Q: What is the target?

A: Orotate phosphoribosyltransferase from Armatimonadota, or possibly one domain of it.

Q: The target sequence is MADLIGAMEEAGAILRGHFLLSSGRHSDVYFEKFRILERPALLSEVCAEIVNRFADSGVDVVAGPTTGGVIIAFEVARQMGVGAVYIERQGERRVLRRGASLPRGARVLVVDDVLTTGLSVREVIHLLNEAGGDVVGVGLLVDRSEEPVEFGVPLFAAACVEAKSYAPDEVPDWLAEIPITDPGSRRLEPGT

The starting binder, a 63-residue minibinder, is SFDFFDERMFSVLAALYRDLRQKRRRSGDGGSAADADLRAFERLLKAVLSDDELRRVLAEVLR

Co-folded model of the target and the binder:
Amino acid sequence: MADLIGAMEEAGAILRGHFLLSSGRHSDVYFEKFRILERPALLSEVCAEIVNRFADSGVDVVAGPTTGGVIIAFEVARQMGVGAVYIERQGERRVLRRGASLPRGARVLVVDDVLTTGLSVREVIHLLNEAGGDVVGVGLLVDRSEEPVEFGVPLFAAACVEAKSYAPDEVPDWLAEIPITDPGSRRLEPGT
Amino acid sequence: SFDFFDERMFSVLAALYRDLRQKRRRSGDGGSAADADLRAFERLLKAVLSDDELRRVLAEVLR
Repeated sequence: MADLIGAMEEAGAILRGHFLLSSGRHSDVYFEKFRILERPALLSEVCAEIVNRFADSGVDVVAGPTTGGVIIAFEVARQMGVGAVYIERQGERRVLRRGASLPRGARVLVVDDVLTTGLSVREVIHLLNEAGGDVVGVGLLVDRSEEPVEFGVPLFAAACVEAKSYAPDEVPDWLAEIPITDPGSRRLEPGT
Repeated sequence: SFDFFDERMFSVLAALYRDLRQKRRRSGDGGSAADADLRAFERLLKAVLSDDELRRVLAEVLR
């Protein structure tokens, strides 16, 4: 656990500083998922924690949404020896890609990169249950949620990152003294 | 199609593809698991990328 977070920090996947989030809130931590995804050995190591957690859950198929989730689904499915299905947004709805179908009653593990509010994951679970699957768990690279999130199935994150955010009028002095890092000055993934 | 606003996603896919190709090479003729992994990744690429995006990933892999 601690070694994994340390490896993520050394890779630059967990950044510390002063960040202005898209919500308008300030945070001292930012998760840069590309630093994990671009490193096959690190990606494999982080995904192995998800695989180990769900090894006895009878998973038949792993599902992941675009963008980072499809990469994670590939790697988790590869390690588990099962198939993967990939979910994309088509307009306002989510669909299974490329003729993918679920056998009725297939036990599905949903995976994604980062948890904030959980809305995206809830939409994916809904899609998969409507398609005849049985979602049995959710696996994440990183949980940085500030409040507990529940999906009605087991939730596991390979790393839990204590991330505090502050309204603009609540920024502590120690954070206010750090210059804000503009996410636009670095290449960042599109919003989650 | 796959929505890439950050060029790093193409590099991520290329890095993973390159790694899987190298693992298959090191396995030789006895590496049926490594070959299956590579083919599964190729199915991912075809499932989520447009033709132009796929060509871009392949070009980076061959660089």

Where does it sit?

A: On a largely helical surface. The target offers hydrophobic F34, L37, P40, L43, V70, I71, F74 and Y86, along with charged E32, R35, E38, E75, R78, R97 and R98. All structures and outcomes here are computed, with no lab measurement behind them.

Q: Each step mutates the parent, the best binder so far. What do L16F, L44I and V48A do?

A: They come out far behind in the prediction. In helix 1, F16 reaches target F74 and E75 but leaves L43, while I44 in helix 2 loses target V70. The pose shifts and contacts with target T67 disappear, suggesting that the new shapes fit poorly.

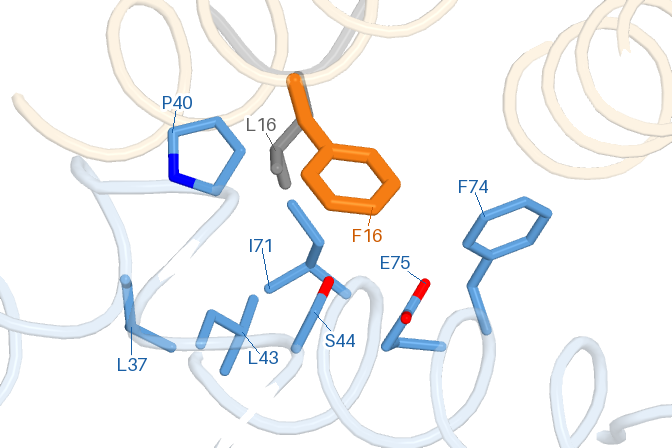
L16F near target P40, L43, I71 and F74, with the old side chain gray, the new one orange and the target blue. Here and below, any dashes link polar atoms that lie close in one sampled model; the discussion ignores those that don't recur across predictions.

Q: What about S1N, V12D and D37L?

A: They are predicted to be strongly deleterious, and no reliable pose emerges. V12 rests against target L37 and E38, where aspartate would put charge beside a hydrophobic residue and another acid. Leucine also cannot keep D37's salt bridge to target R78. Either could matter.

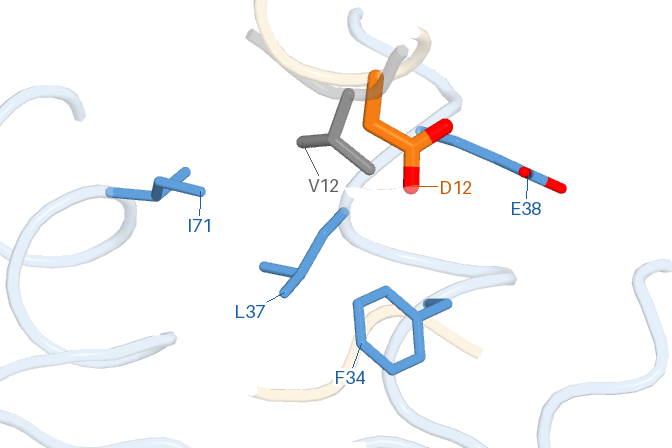
V12D laid onto the parent's pose, near target F34, L37, E38 and I71.

Q: And F2L, R8E and L44V?

A: The prediction puts them far behind. E8 trades a salt bridge with target E32 for one with R35, leaving it near E32's like charge. The smaller L2 loses target T67 and V70, and V44 loses V70 too.

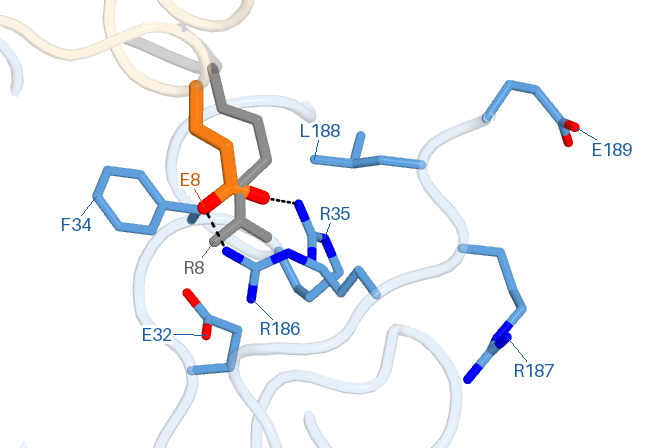
R8E beside target E32, F34 and R35.

Q: How do F2Y, F4L and L20F fare?

A: They come out ahead in the prediction and are carried into the new parent. In helix 1, F20 keeps leucine's contact with target F74 and adds R78, plausibly because a broad ring can lie against both. Binder A40 also gains target F74, and A47 gains Y86. In the opening loop, Y2 loses steady contact and L4 only grazes target T67. No mutation can be credited alone.

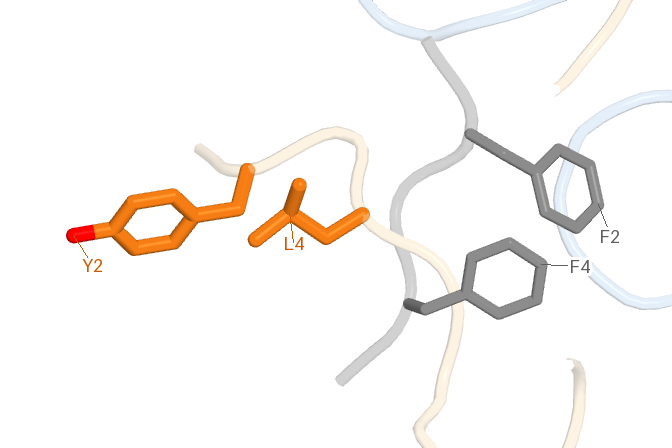
F2Y and F4L, with the old binder laid onto the new pose and no target residue close enough to draw.

Q: What happens with D19L, A47Q and L49K?

A: They are predicted to be highly deleterious, leaving the placement uncertain. In the parent, A47 fits against target Y86, where glutamine may be too long. Lysine at 49 would bring positive charge near target R97 and R98. D19 lies against target P40.

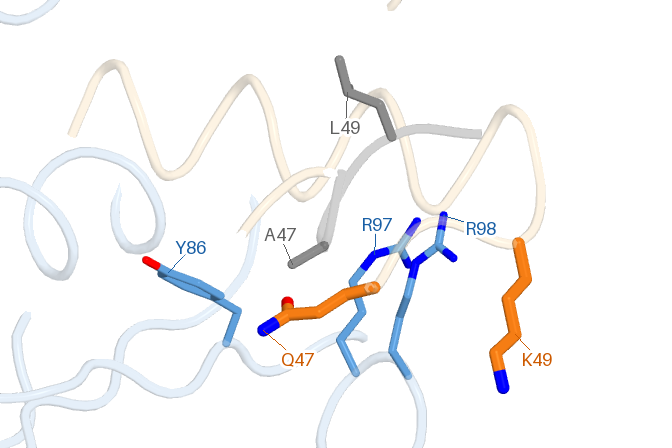
A47Q and L49K laid onto the parent's pose, near target Y86, R97 and R98.

Q: And L4P, F20L and F41Q?

A: These fall far behind in the prediction, with no dependable pose. Binder F20 and F41 both rest on target F74, and both rings go at once. Since the starting binder has L20, polar Q41 or the rigid proline is the likelier cause.

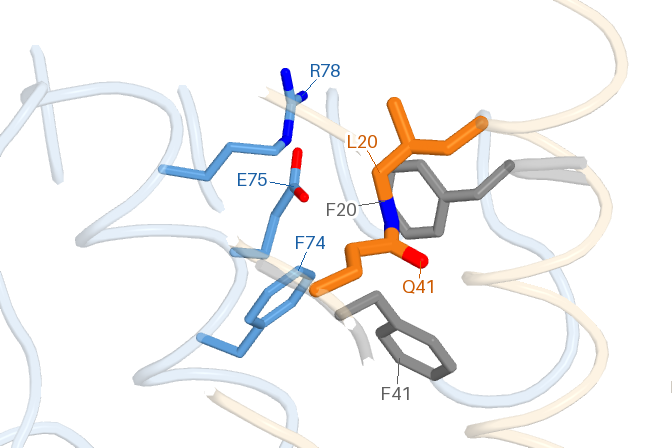
F20L and F41Q near target F74, E75 and R78.

Q: What of V12Q, A47Q and V48W?

A: The predicted effect is strongly deleterious, and the binder finds no convincing position. Glutamine replaces the compact valine against target L37. A47 and V48 sit against target Y86, their backbones hydrogen-bonded to R97, so larger residues may crowd that close approach.

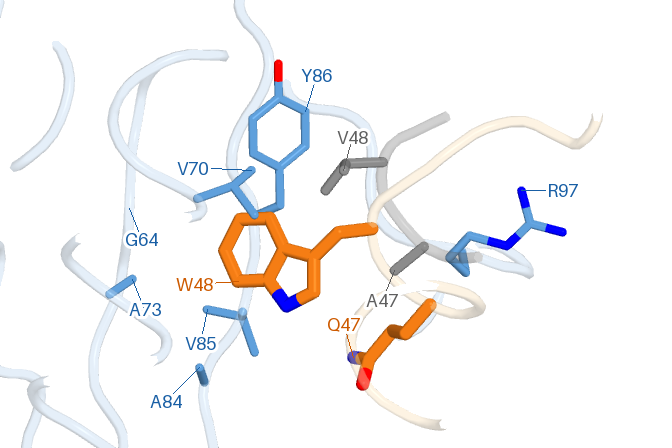
V48W and A47Q near target V70, Y86 and R97.

Q: What do D3Y, L4P and L49F do?

A: They come out behind in the prediction. In the opening loop, D3 has hydrogen bonds to target T66 and the R89 backbone, plus a salt bridge to R97. Y3 merely brushes T66 and T67, which may explain the setback. P4 and F49 make little or no contact.

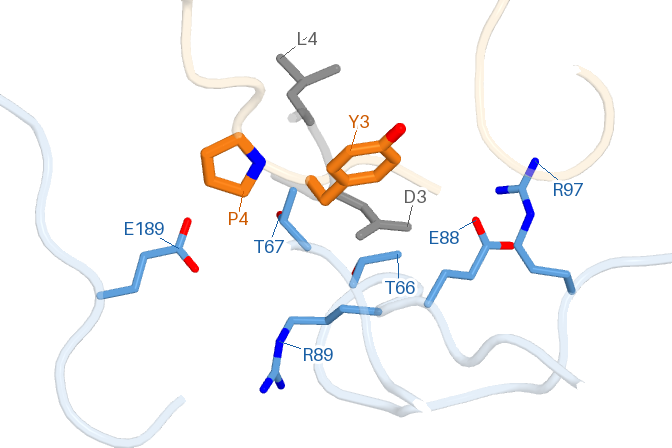
D3Y and L4P near target T66, T67, E88, R89 and R97.

Q: And D6S, K46R and L58E?

A: They are predicted to be neutral, so the parent stays. S6 has less contact with target F34, and R46 loses a backbone hydrogen bond to target R98, while binder R8 gains a salt bridge to target E38. Position 58, in helix 3, has no steady contact either way.

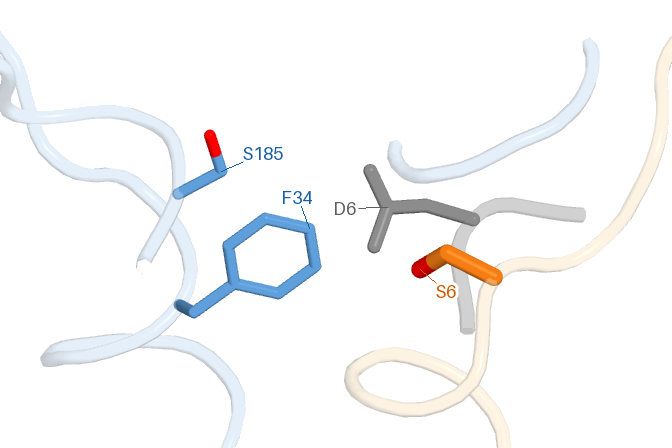
D6S near target F34 and S185.

Q: How about D6N, M9R and F41L?

A: The prediction places them far behind, in a shifted pose. M9 lies among target F34, T67 and I71, whereas R9 holds no steady contact, probably because its charge suits that mostly nonpolar patch poorly. N6 leaves target F34, though L41 still meets F74.

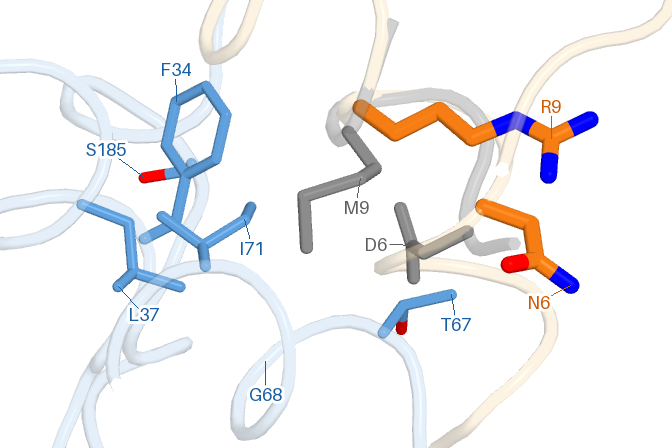
M9R and D6N near target F34, T67, G68 and I71.

Q: What about A15H, L16I and V48I?

A: They are predicted to be deleterious. H15 gains a hydrogen bond to the target E38 backbone, and I48 adds target V70. But I16 keeps only target I71, losing P40 and L43. Branching next to the backbone may deny it leucine's reach.

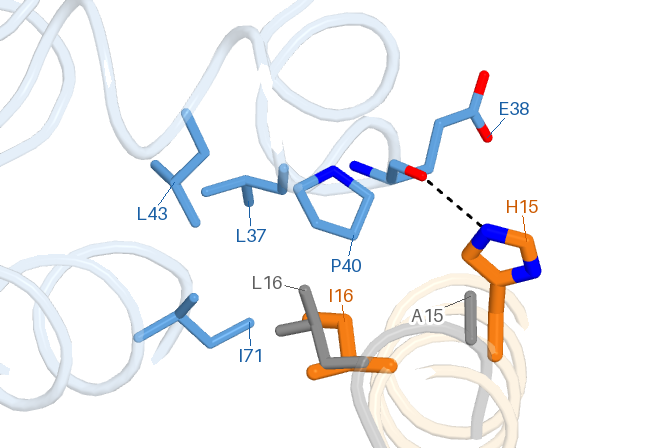
L16I and A15H near target E38, P40, L43 and I71.

Q: And L16H, F41Y and A47V?

A: This set is predicted to be beneficial and becomes the parent. H16 keeps leucine's contacts with target P40, L43 and I71 and adds a hydrogen bond to the L37 backbone, so its polar ring seems to serve both purposes. Y41 spans target I71 as well as F74. V47 gives up target Y86, but its backbone now bonds to both R97 and R98. Their separate contributions are unknown.

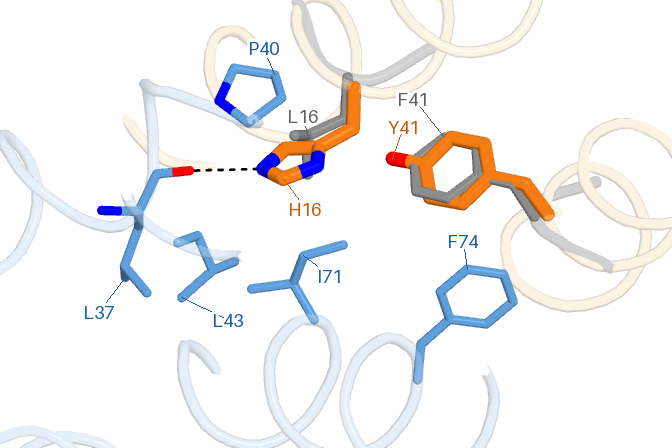
L16H and F41Y near target L37, P40, L43, I71 and F74.

Q: What do F20Y, L44M and V48I change?

A: They come out level in the prediction and are not kept. Y20 adds hydrogen bonds to target E75 and R78, M44 loses target V70, and I48 preserves valine's contacts. Gain and loss may cancel.

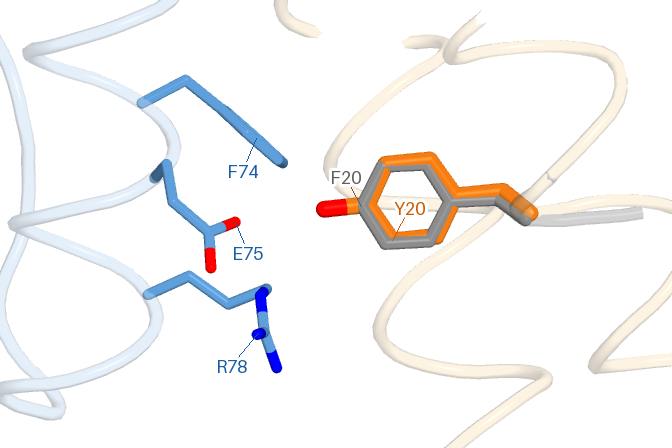
F20Y beside target F74, E75 and R78.

Q: And S1Y, K46P and V48L?

A: The predicted effect is neutral, leaving the parent in place. L48 still meets target V70 and Y86. P46 keeps the hydrogen bond to target R98, which uses the binder's backbone and so need not depend on lysine. Y1 makes no lasting contact.

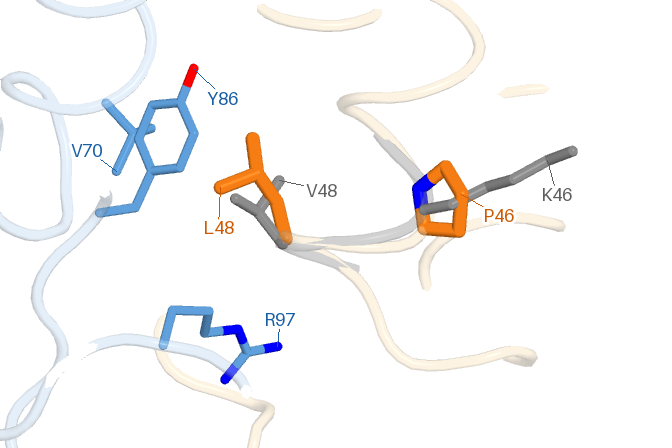
V48L and K46P near target V70, Y86 and R97.

Q: What of D3E, D19L and Y41F?

A: They too are predicted to be neutral and are not adopted. E3 gains a backbone hydrogen bond to target T67, while binder M9 loses target G68 and I71. L19 still touches target P40. F41 retains target I71 and F74, suggesting that the ring matters more than the hydroxyl.

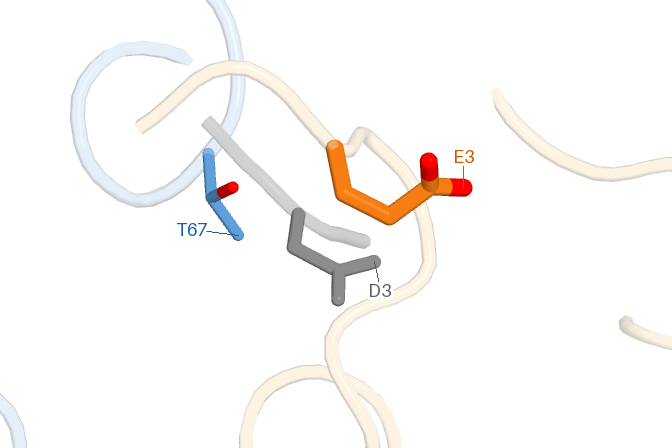
D3E beside target T67.

Q: How do L4F, H16N and V48A fare?

A: They come out behind in the prediction, although F4 gains contact with target T67. N16 keeps the hydrogen bond to target L37 but loses P40 and L43, and A48 keeps its backbone bond to target R97 but loses V70 and Y86. Hydrogen bonds apparently do not make up for the lost packing.

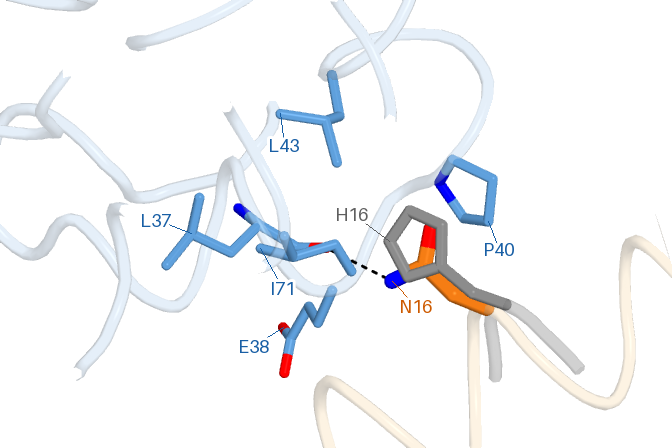
H16N near target L37, P40, L43 and I71.

Q: Which design is best overall?

A: The one carrying F2Y, F4L, L16H, L20F, F41Y and A47V. It comes out far ahead of the start, with a confidently predicted interface.

Its sequence is SYDLFDERMFSVLAAHYRDFRQKRRRSGDGGSAADADLRAYERLLKVVLSDDELRRVLAEVLR

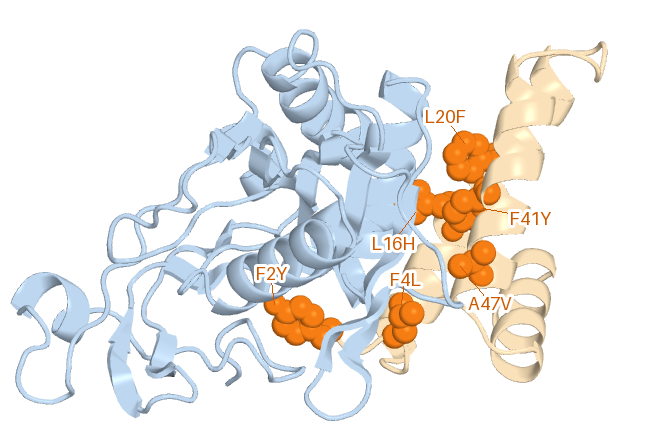
The final complex, with the target pale blue, the binder pale orange and side chains that differ from the start as orange spheres.

Q: What does this target want from a binder?

A: Mutations come in groups, so each preference is an inference. In helix 1, the predictions favor arginine at 8 facing target E32, methionine at 9 against F34 and I71, and valine at 12 against L37. Position 16 does best with histidine, which reaches target P40, L43 and I71 while bonding to the L37 backbone. Aromatic rings at 20 and 41 suit target F74, and aspartate at 37 pairs with R78.

Further along helix 2, they favor leucine at 44 and a medium aliphatic residue at 48 against target V70 and Y86. A small residue fits at 47, and the backbone from 46 to 49 lies close enough to bond with target R97 and R98.

The predictions disfavor charge at 9 or 12, a negative charge at 8, glutamine at 41 or 47, alanine or tryptophan at 48, and residues at 16 that lose contact with target L43.